Engineer: A tyrosine on one of the target's helices sits amid the binder's contacts. The target is a DUF6922 domain-containing protein from the Microgenomates group, possibly just one domain, and the binder is a nanobody, numbered sequentially.

Target: MSIPKFLQTYLASYDLSKMDIQRDKDIIITEILNKGDGKALDWLVKSYKRNEIKEIVSKPVRGSWMRSVLDYWIKVFDLDIPKLVYNKSIINLNPY

Starting nanobody: EVQLVESGGGLVEAGGSLRLSCVASGLTFSTYSMAWFRQVPGQEREFVSHIMRNGFFTYYADSVKGRFTISRDNAKNAMYLQMNELKPDDTAVYYCAASRNDNVFGIKASDYDFWGQGTQVTVSS

Co-folded model of the target and the binder:
Amino acid sequence: MSIPKFLQTYLASYDLSKMDIQRDKDIIITEILNKGDGKALDWLVKSYKRNEIKEIVSKPVRGSWMRSVLDYWIKVFDLDIPKLVYNKSIINLNPY
Amino acid sequence: EVQLVESGGGLVEAGGSLRLSCVASGLTFSTYSMAWFRQVPGQEREFVSHIMRNGFFTYYADSVKGRFTISRDNAKNAMYLQMNELKPDDTAVYYCAASRNDNVFGIKASDYDFWGQGTQVTVSS
């Protein structure tokens, strides 16, 4: 399954032609959950199982999450994430 | 013209159950995120639950999680709220709301463009 071109907006720093849906799932799922609209989320649930998506949220990629967005998805999936892992996953736009 | 019509409210004893319905017209229902809010007189509208347009993801306020279940039937242009284990604190006017924007994180009233007239839920102790 190829990655649709309309997702380029949410994967702005990536070359979609060089991405693989399974190899790069951590990146793809993380970016769509943070930035995607309903159409992007519709594609996401067709492309990955719920447990695959849940697993990405449960081990959030370092420095990749907006706080309010991660908080939202944690509640959706009823997750309990270690405080250190959570804090390291948040995008550090204001390091001070 | 968009219309959202709530029904299913009423008087119920504490511990009881109610099922609210919201029927939509004048929009392509399957492309809208939907939510329930509630309001006690003299207070701002309080978020209860929302459901994404695909029905795959749902979100609940902490005060209702585990007791309330939101669902939708896009073929019937309808959204539902199953309310179990009702408490007197659940007494309010319940509103359905729809977002024209495809914003998946809509937990504020300002995120919603269309509103129903409300249905009263009263929980007696």

Analyst: That is target Tyr72, in a hydrophobic patch with Leu41, Val45, Trp73, Val76 and Phe77, bordered by Asp42 and Lys75. The nanobody meets it mainly through CDR2. All structures and binding effects here are computed, not measured, and may be mistaken.

Engineer: Do His50Gly and Asn54His, in CDR2, do anything to binding?

Analyst: Yes, they greatly weaken predicted binding. His50 packs against and hydrogen-bonds to target Tyr72, while Asn54 hydrogen-bonds to target Asp42. Glycine has no side chain to offer, but the variant has no reliable pose, and either change could be responsible.

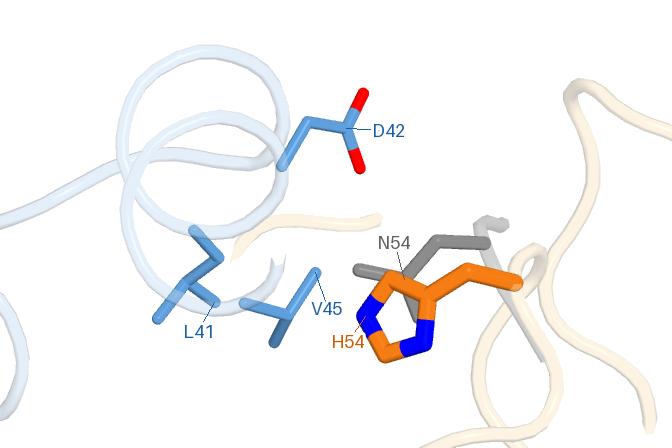
Asn54His near target Leu41, Asp42 and Val45, with the old side chain gray, the new one orange and target residues blue. In every panel, a dashed line is a polar contact in that particular model; some don't hold up in repeat predictions, and the text doesn't count them.

Engineer: Would Val104Leu with Phe105Tyr, in CDR3, be a step backward?

Analyst: No, the prediction is more like standing still. Leucine keeps valine's contacts with target Leu41 and Tyr72. Tyrosine adds packing on target Trp73 and a hydrogen bond to the Leu33 backbone, but framework Lys65 loses its bond to the target's Lys75 backbone. The starting design stays.

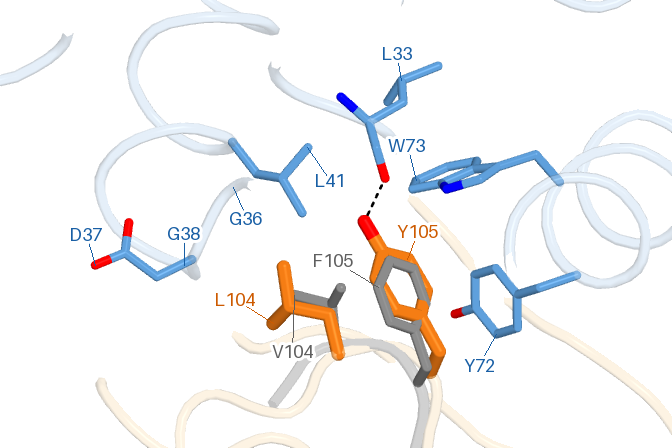
Val104Leu and Phe105Tyr near target Leu33, Leu41, Tyr72 and Trp73.

Engineer: Are Tyr59Trp in CDR2 and Phe105Ala likely to hurt the interaction?

Analyst: Yes, they likely hurt it badly. Tyr59 lies against target Tyr72, Lys75 and Val76, and Phe105 against Val69 and Tyr72. Tryptophan adds bulk and alanine removes a ring, but without a dependable pose the cause is unclear.

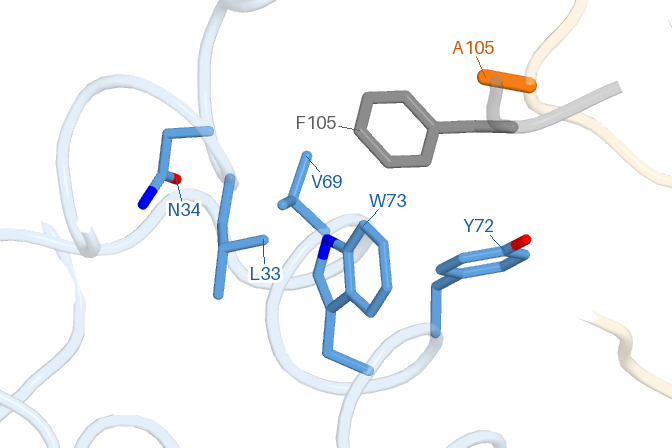
Phe105Ala, overlaid on the earlier pose, near target Val69 and Tyr72.

Engineer: Say whether Phe56Arg with Thr58Lys, in CDR2, raises binding.

Analyst: It doesn't; predicted binding falls sharply. Phe56 rests on target Val45 and Arg50, while Thr58 only grazes Val76. Two new positive charges near the target's Arg50 may be repelled, though no trustworthy pose emerges.

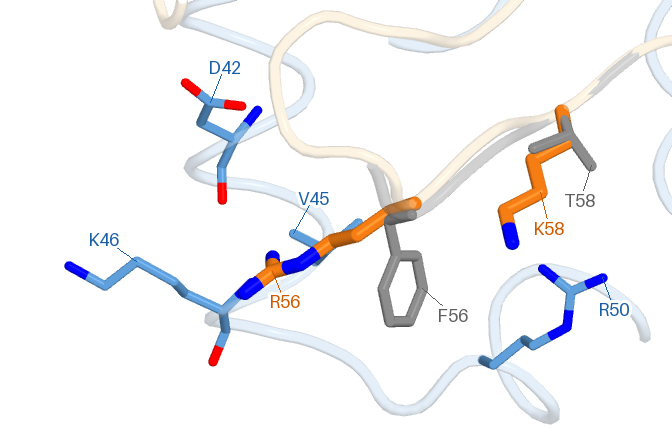
Phe56Arg and Thr58Lys, overlaid on the earlier pose, near target Val45, Lys46 and Arg50.

Engineer: Is Phe57Leu, in CDR2, beneficial, detrimental or neutral?

Analyst: Strongly detrimental, as modelled, with no convincing pose. Phe57 nestles among target Val45, Trp73, Val76 and Phe77. Leucine is hydrophobic too, but probably cannot fill that space as a flat ring does.

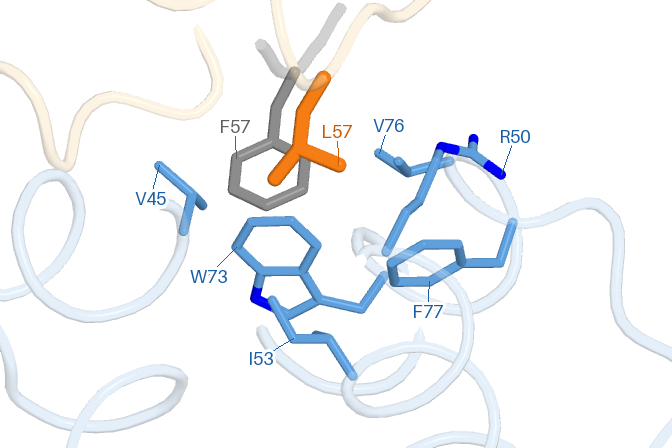
Phe57Leu among target Val45, Trp73, Val76 and Phe77.

Engineer: Does Arg53Lys, in CDR2, affect binding at all?

Analyst: Yes, predicted binding is much weaker, and the pose becomes uncertain. Arg53 lies on target Gly38 and forms a salt bridge with Asp42. Lysine keeps the charge, so arginine's broader hydrogen-bonding head may matter.

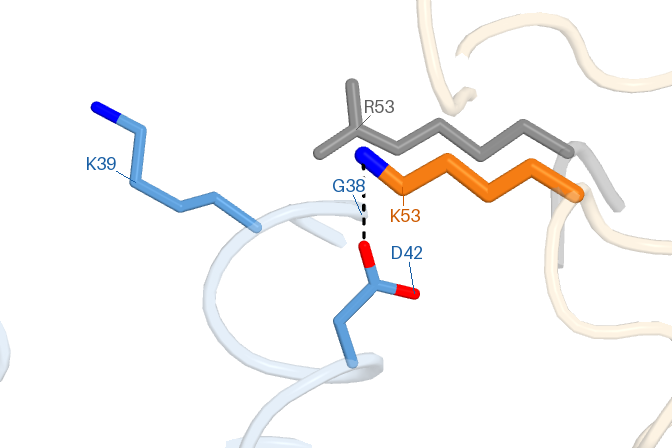
Arg53Lys near target Gly38, Lys39 and Asp42.

Engineer: Would Met52Leu, also in CDR2, set the binder back?

Analyst: No, it is a predicted step forward and becomes the best design so far. Methionine packs against target Leu41, Tyr72 and Trp73, which leucine merely brushes. The contacts don't explain the gain; perhaps the shorter side chain lets its neighbours settle.

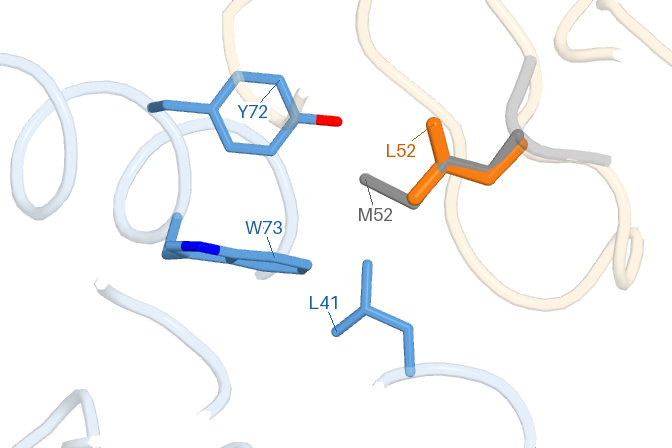
Met52Leu facing target Leu41, Tyr72 and Trp73.

Engineer: Are Phe105Lys and Lys108Pro, in CDR3, likely to hurt?

Analyst: No, they should help, and both carry forward. Phe105 now touches only target Val69, whereas lysine lies against Tyr72. Position 108 makes no lasting contact either way, though proline might stiffen the loop. The credit can't be divided.

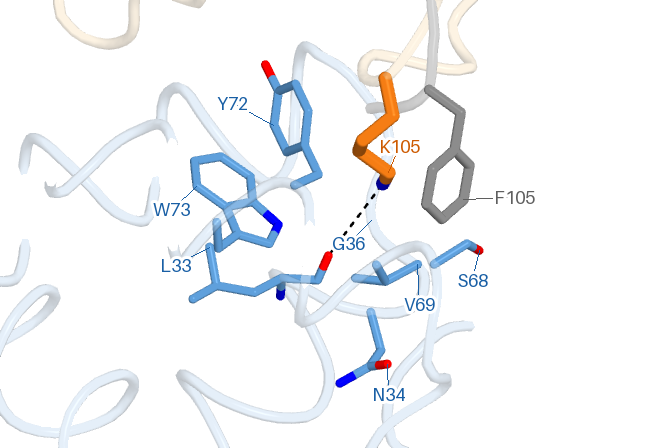
Phe105Lys near target Val69 and Tyr72.

Engineer: Say whether Tyr59Gln raises binding.

Analyst: It doesn't; it lowers predicted binding greatly. Glutamine still reaches target Tyr72 and Lys75, but loses tyrosine's packing on Val76 and its hydrogen bond to Lys75. The position seems to need both ring and hydroxyl.

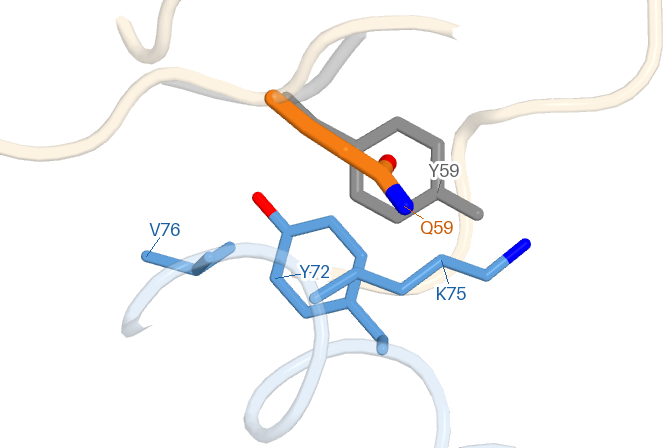
Tyr59Gln beside target Tyr72, Lys75 and Val76.

Engineer: Choose a label for His50Phe with Tyr59Ile: beneficial, detrimental or neutral.

Analyst: Heavily detrimental in the prediction, with no credible pose. Neither new side chain can form the hydrogen bonds that His50 makes to target Tyr72 and Tyr59 to Lys75, which may be why.

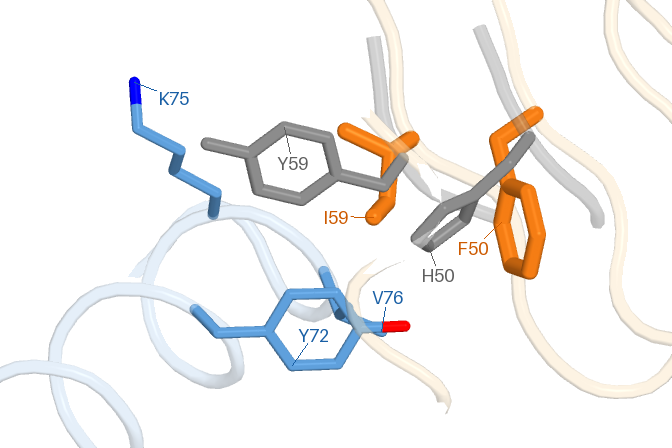
His50Phe and Tyr59Ile beside target Tyr72, Lys75 and Val76.

Engineer: Does going back with Leu52Met do anything?

Analyst: Yes, it weakens computed binding a great deal. Methionine restores fuller packing on target Leu41, Tyr72 and Trp73, yet loses to leucine again. More contact need not mean a better fit.

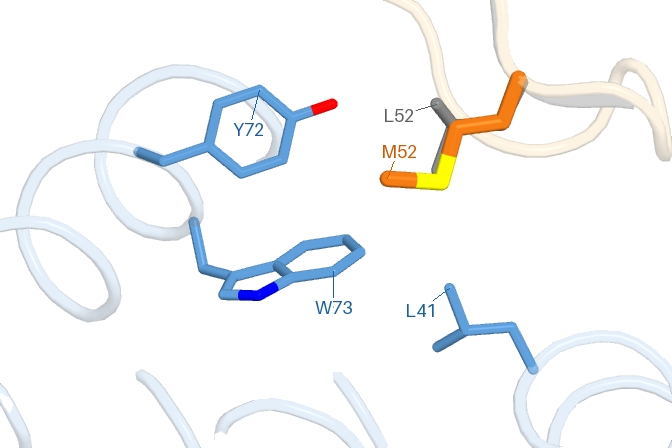
Leu52Met facing target Leu41, Tyr72 and Trp73.

Engineer: Would Arg53Phe with Phe56Leu be a step backward?

Analyst: Yes, predicted binding worsens greatly. Phe53 packs on target Gly38 and Leu41 but cannot pair with Asp42. Leu56 keeps the target Val45 contact and adds a backbone hydrogen bond to Arg50. Framework Asp62 also loses its salt bridge to target Lys75. The missing charge pairs plausibly outweigh the gains.

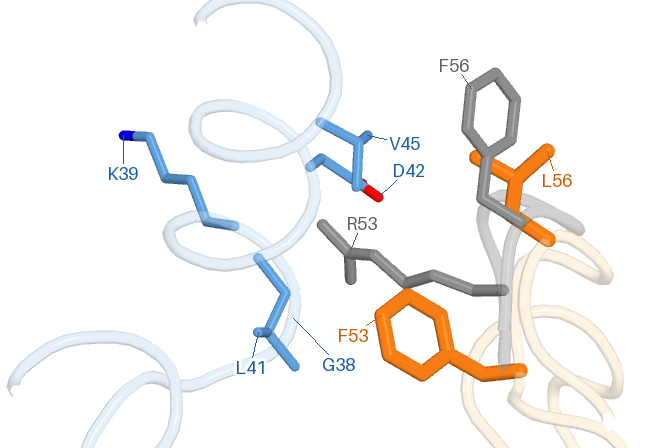
Arg53Phe and Phe56Leu near target Gly38, Leu41, Asp42 and Val45.

Engineer: Are Lys105Phe and Ala109Leu, in CDR3, likely to hurt?

Analyst: Yes, they likely do. Phenylalanine touches target Val69 as well as the Tyr72 that lysine reaches, and position 109 has no stable contact before or after. These contacts don't account for the loss.

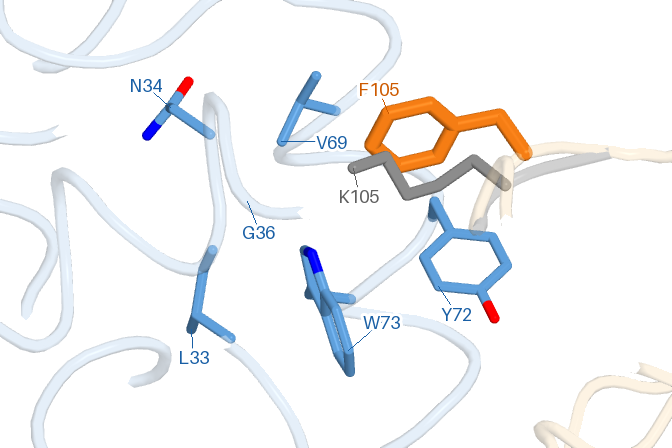
Lys105Phe near target Val69 and Tyr72.

Engineer: Say whether Tyr59His with Asp102Tyr, the latter in CDR3, raises binding.

Analyst: It doesn't; modelled binding drops steeply. Tyr102 removes a like-charge pairing with target Asp37 and spreads over Gly36, Asp37, Gly38, Leu41 and Trp73. But His59 keeps only packing on target Lys75, losing Tyr72, Val76 and the hydrogen bond. Given the glutamine result, position 59 is the likelier cause.

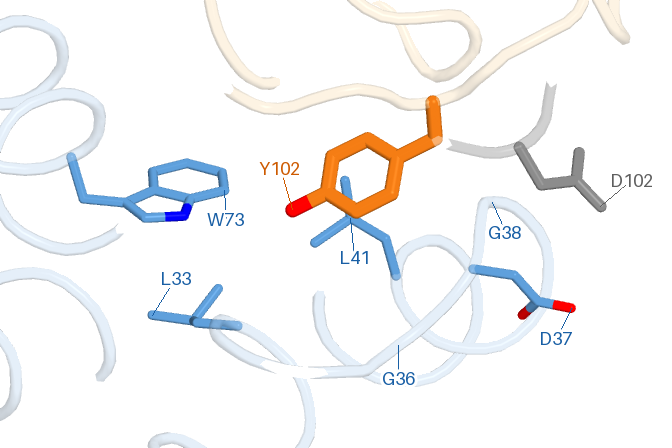
Asp102Tyr near target Asp37, Gly38, Leu41 and Trp73.

Engineer: On the best design so far, is Arg53Lys beneficial, detrimental or neutral?

Analyst: Again predicted to be very detrimental. This time lysine keeps both the target Gly38 contact and the Asp42 salt bridge, so the contacts offer no explanation. Charge alone seems insufficient.

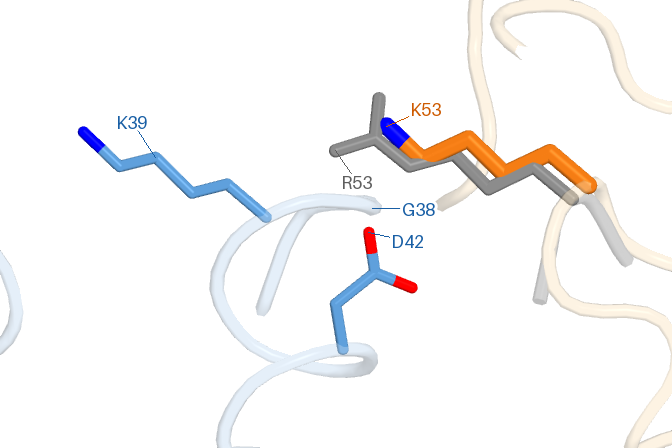
Arg53Lys beside target Gly38 and Asp42.

Engineer: Do Arg53Tyr and Thr58Trp do anything to binding?

Analyst: Yes, they are expected to weaken it severely. Tyrosine hydrogen-bonds to target Asp42 and the Gly38 backbone, and tryptophan reaches target Arg50 where threonine skimmed Val76. However, the salt bridges from binder positions 53 and 62 both vanish, and neutral contacts may be poor substitutes.

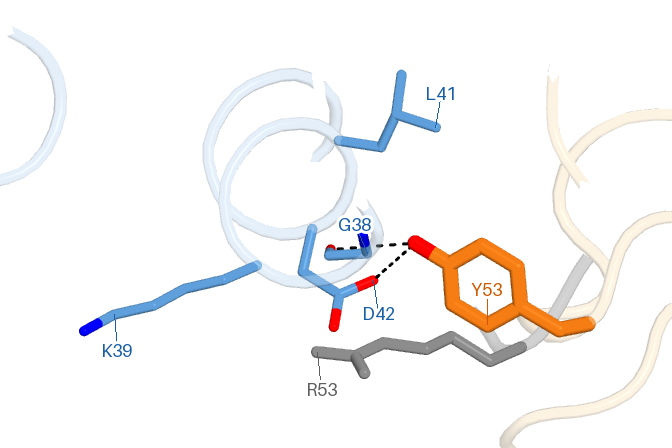
Arg53Tyr near target Gly38 and Asp42.

Engineer: Would Ser33Asn in CDR1 with Phe56Gly be a step backward?

Analyst: No, a predicted step forward, and both stay. Position 33 makes no persistent contact either way, and glycine gives up target Val45. Binder Arg53 stops packing on Gly38, but Asn54 gains target Leu41 and a hydrogen bond to the Gly38 backbone, while Phe57 reaches target Arg50. Glycine may let CDR2 reseat, though neither change is tested alone.

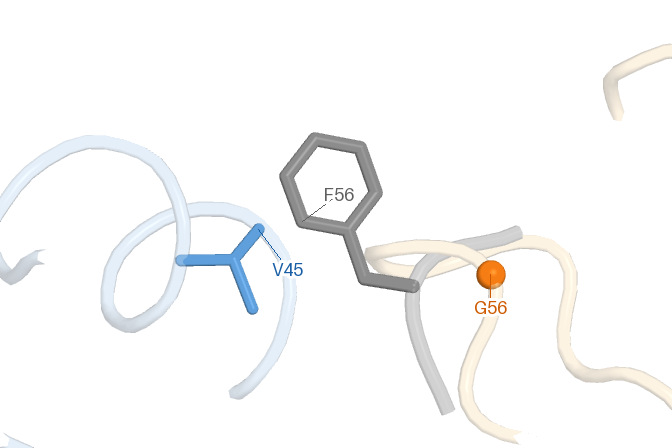
Phe56Gly near target Val45.

Engineer: Which design is best overall?

Analyst: That last variant, carrying Ser33Asn, Met52Leu, Phe56Gly, Phe105Lys and Lys108Pro. Its predicted binding is far better than the start's, with a confidently modelled interface.

Final nanobody: EVQLVESGGGLVEAGGSLRLSCVASGLTFSTYNMAWFRQVPGQEREFVSHILRNGGFTYYADSVKGRFTISRDNAKNAMYLQMNELKPDDTAVYYCAASRNDNVKGIPASDYDFWGQGTQVTVSS

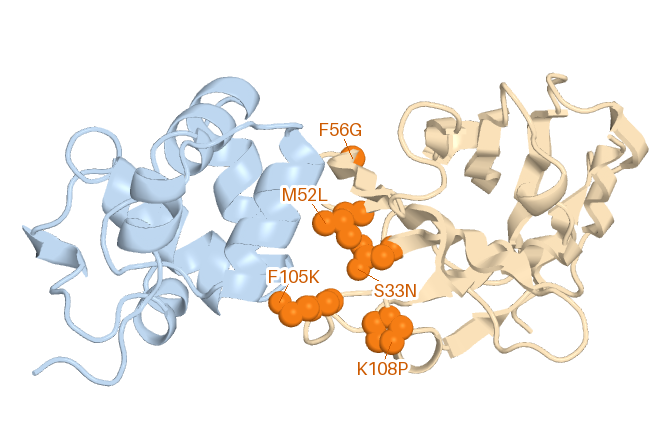
The final complex, with the target pale blue, the binder pale orange and side chains that differ from the start as orange spheres.

Engineer: What does this target want from a binder?

Analyst: The predictions favor an interface carried by CDR2. They want an aromatic ring at binder position 57 against target Val45, Trp73, Val76 and Phe77, tyrosine at 59 across Tyr72, Lys75 and Val76, and arginine at 53 paired with Asp42. Binder His50 and Asn54 supply hydrogen bonds to target Tyr72 and Asp42, though they are only changed in pairs. Framework Asp62 and Lys65 pair with target Lys75 and Asp78.

Leucine is preferred to methionine at 52, and position 56 can do without a side chain, at least alongside Asn33. The predictions argue against shrinking Phe57, replacing Tyr59, substituting even lysine for Arg53, or trading salt bridges for extra packing.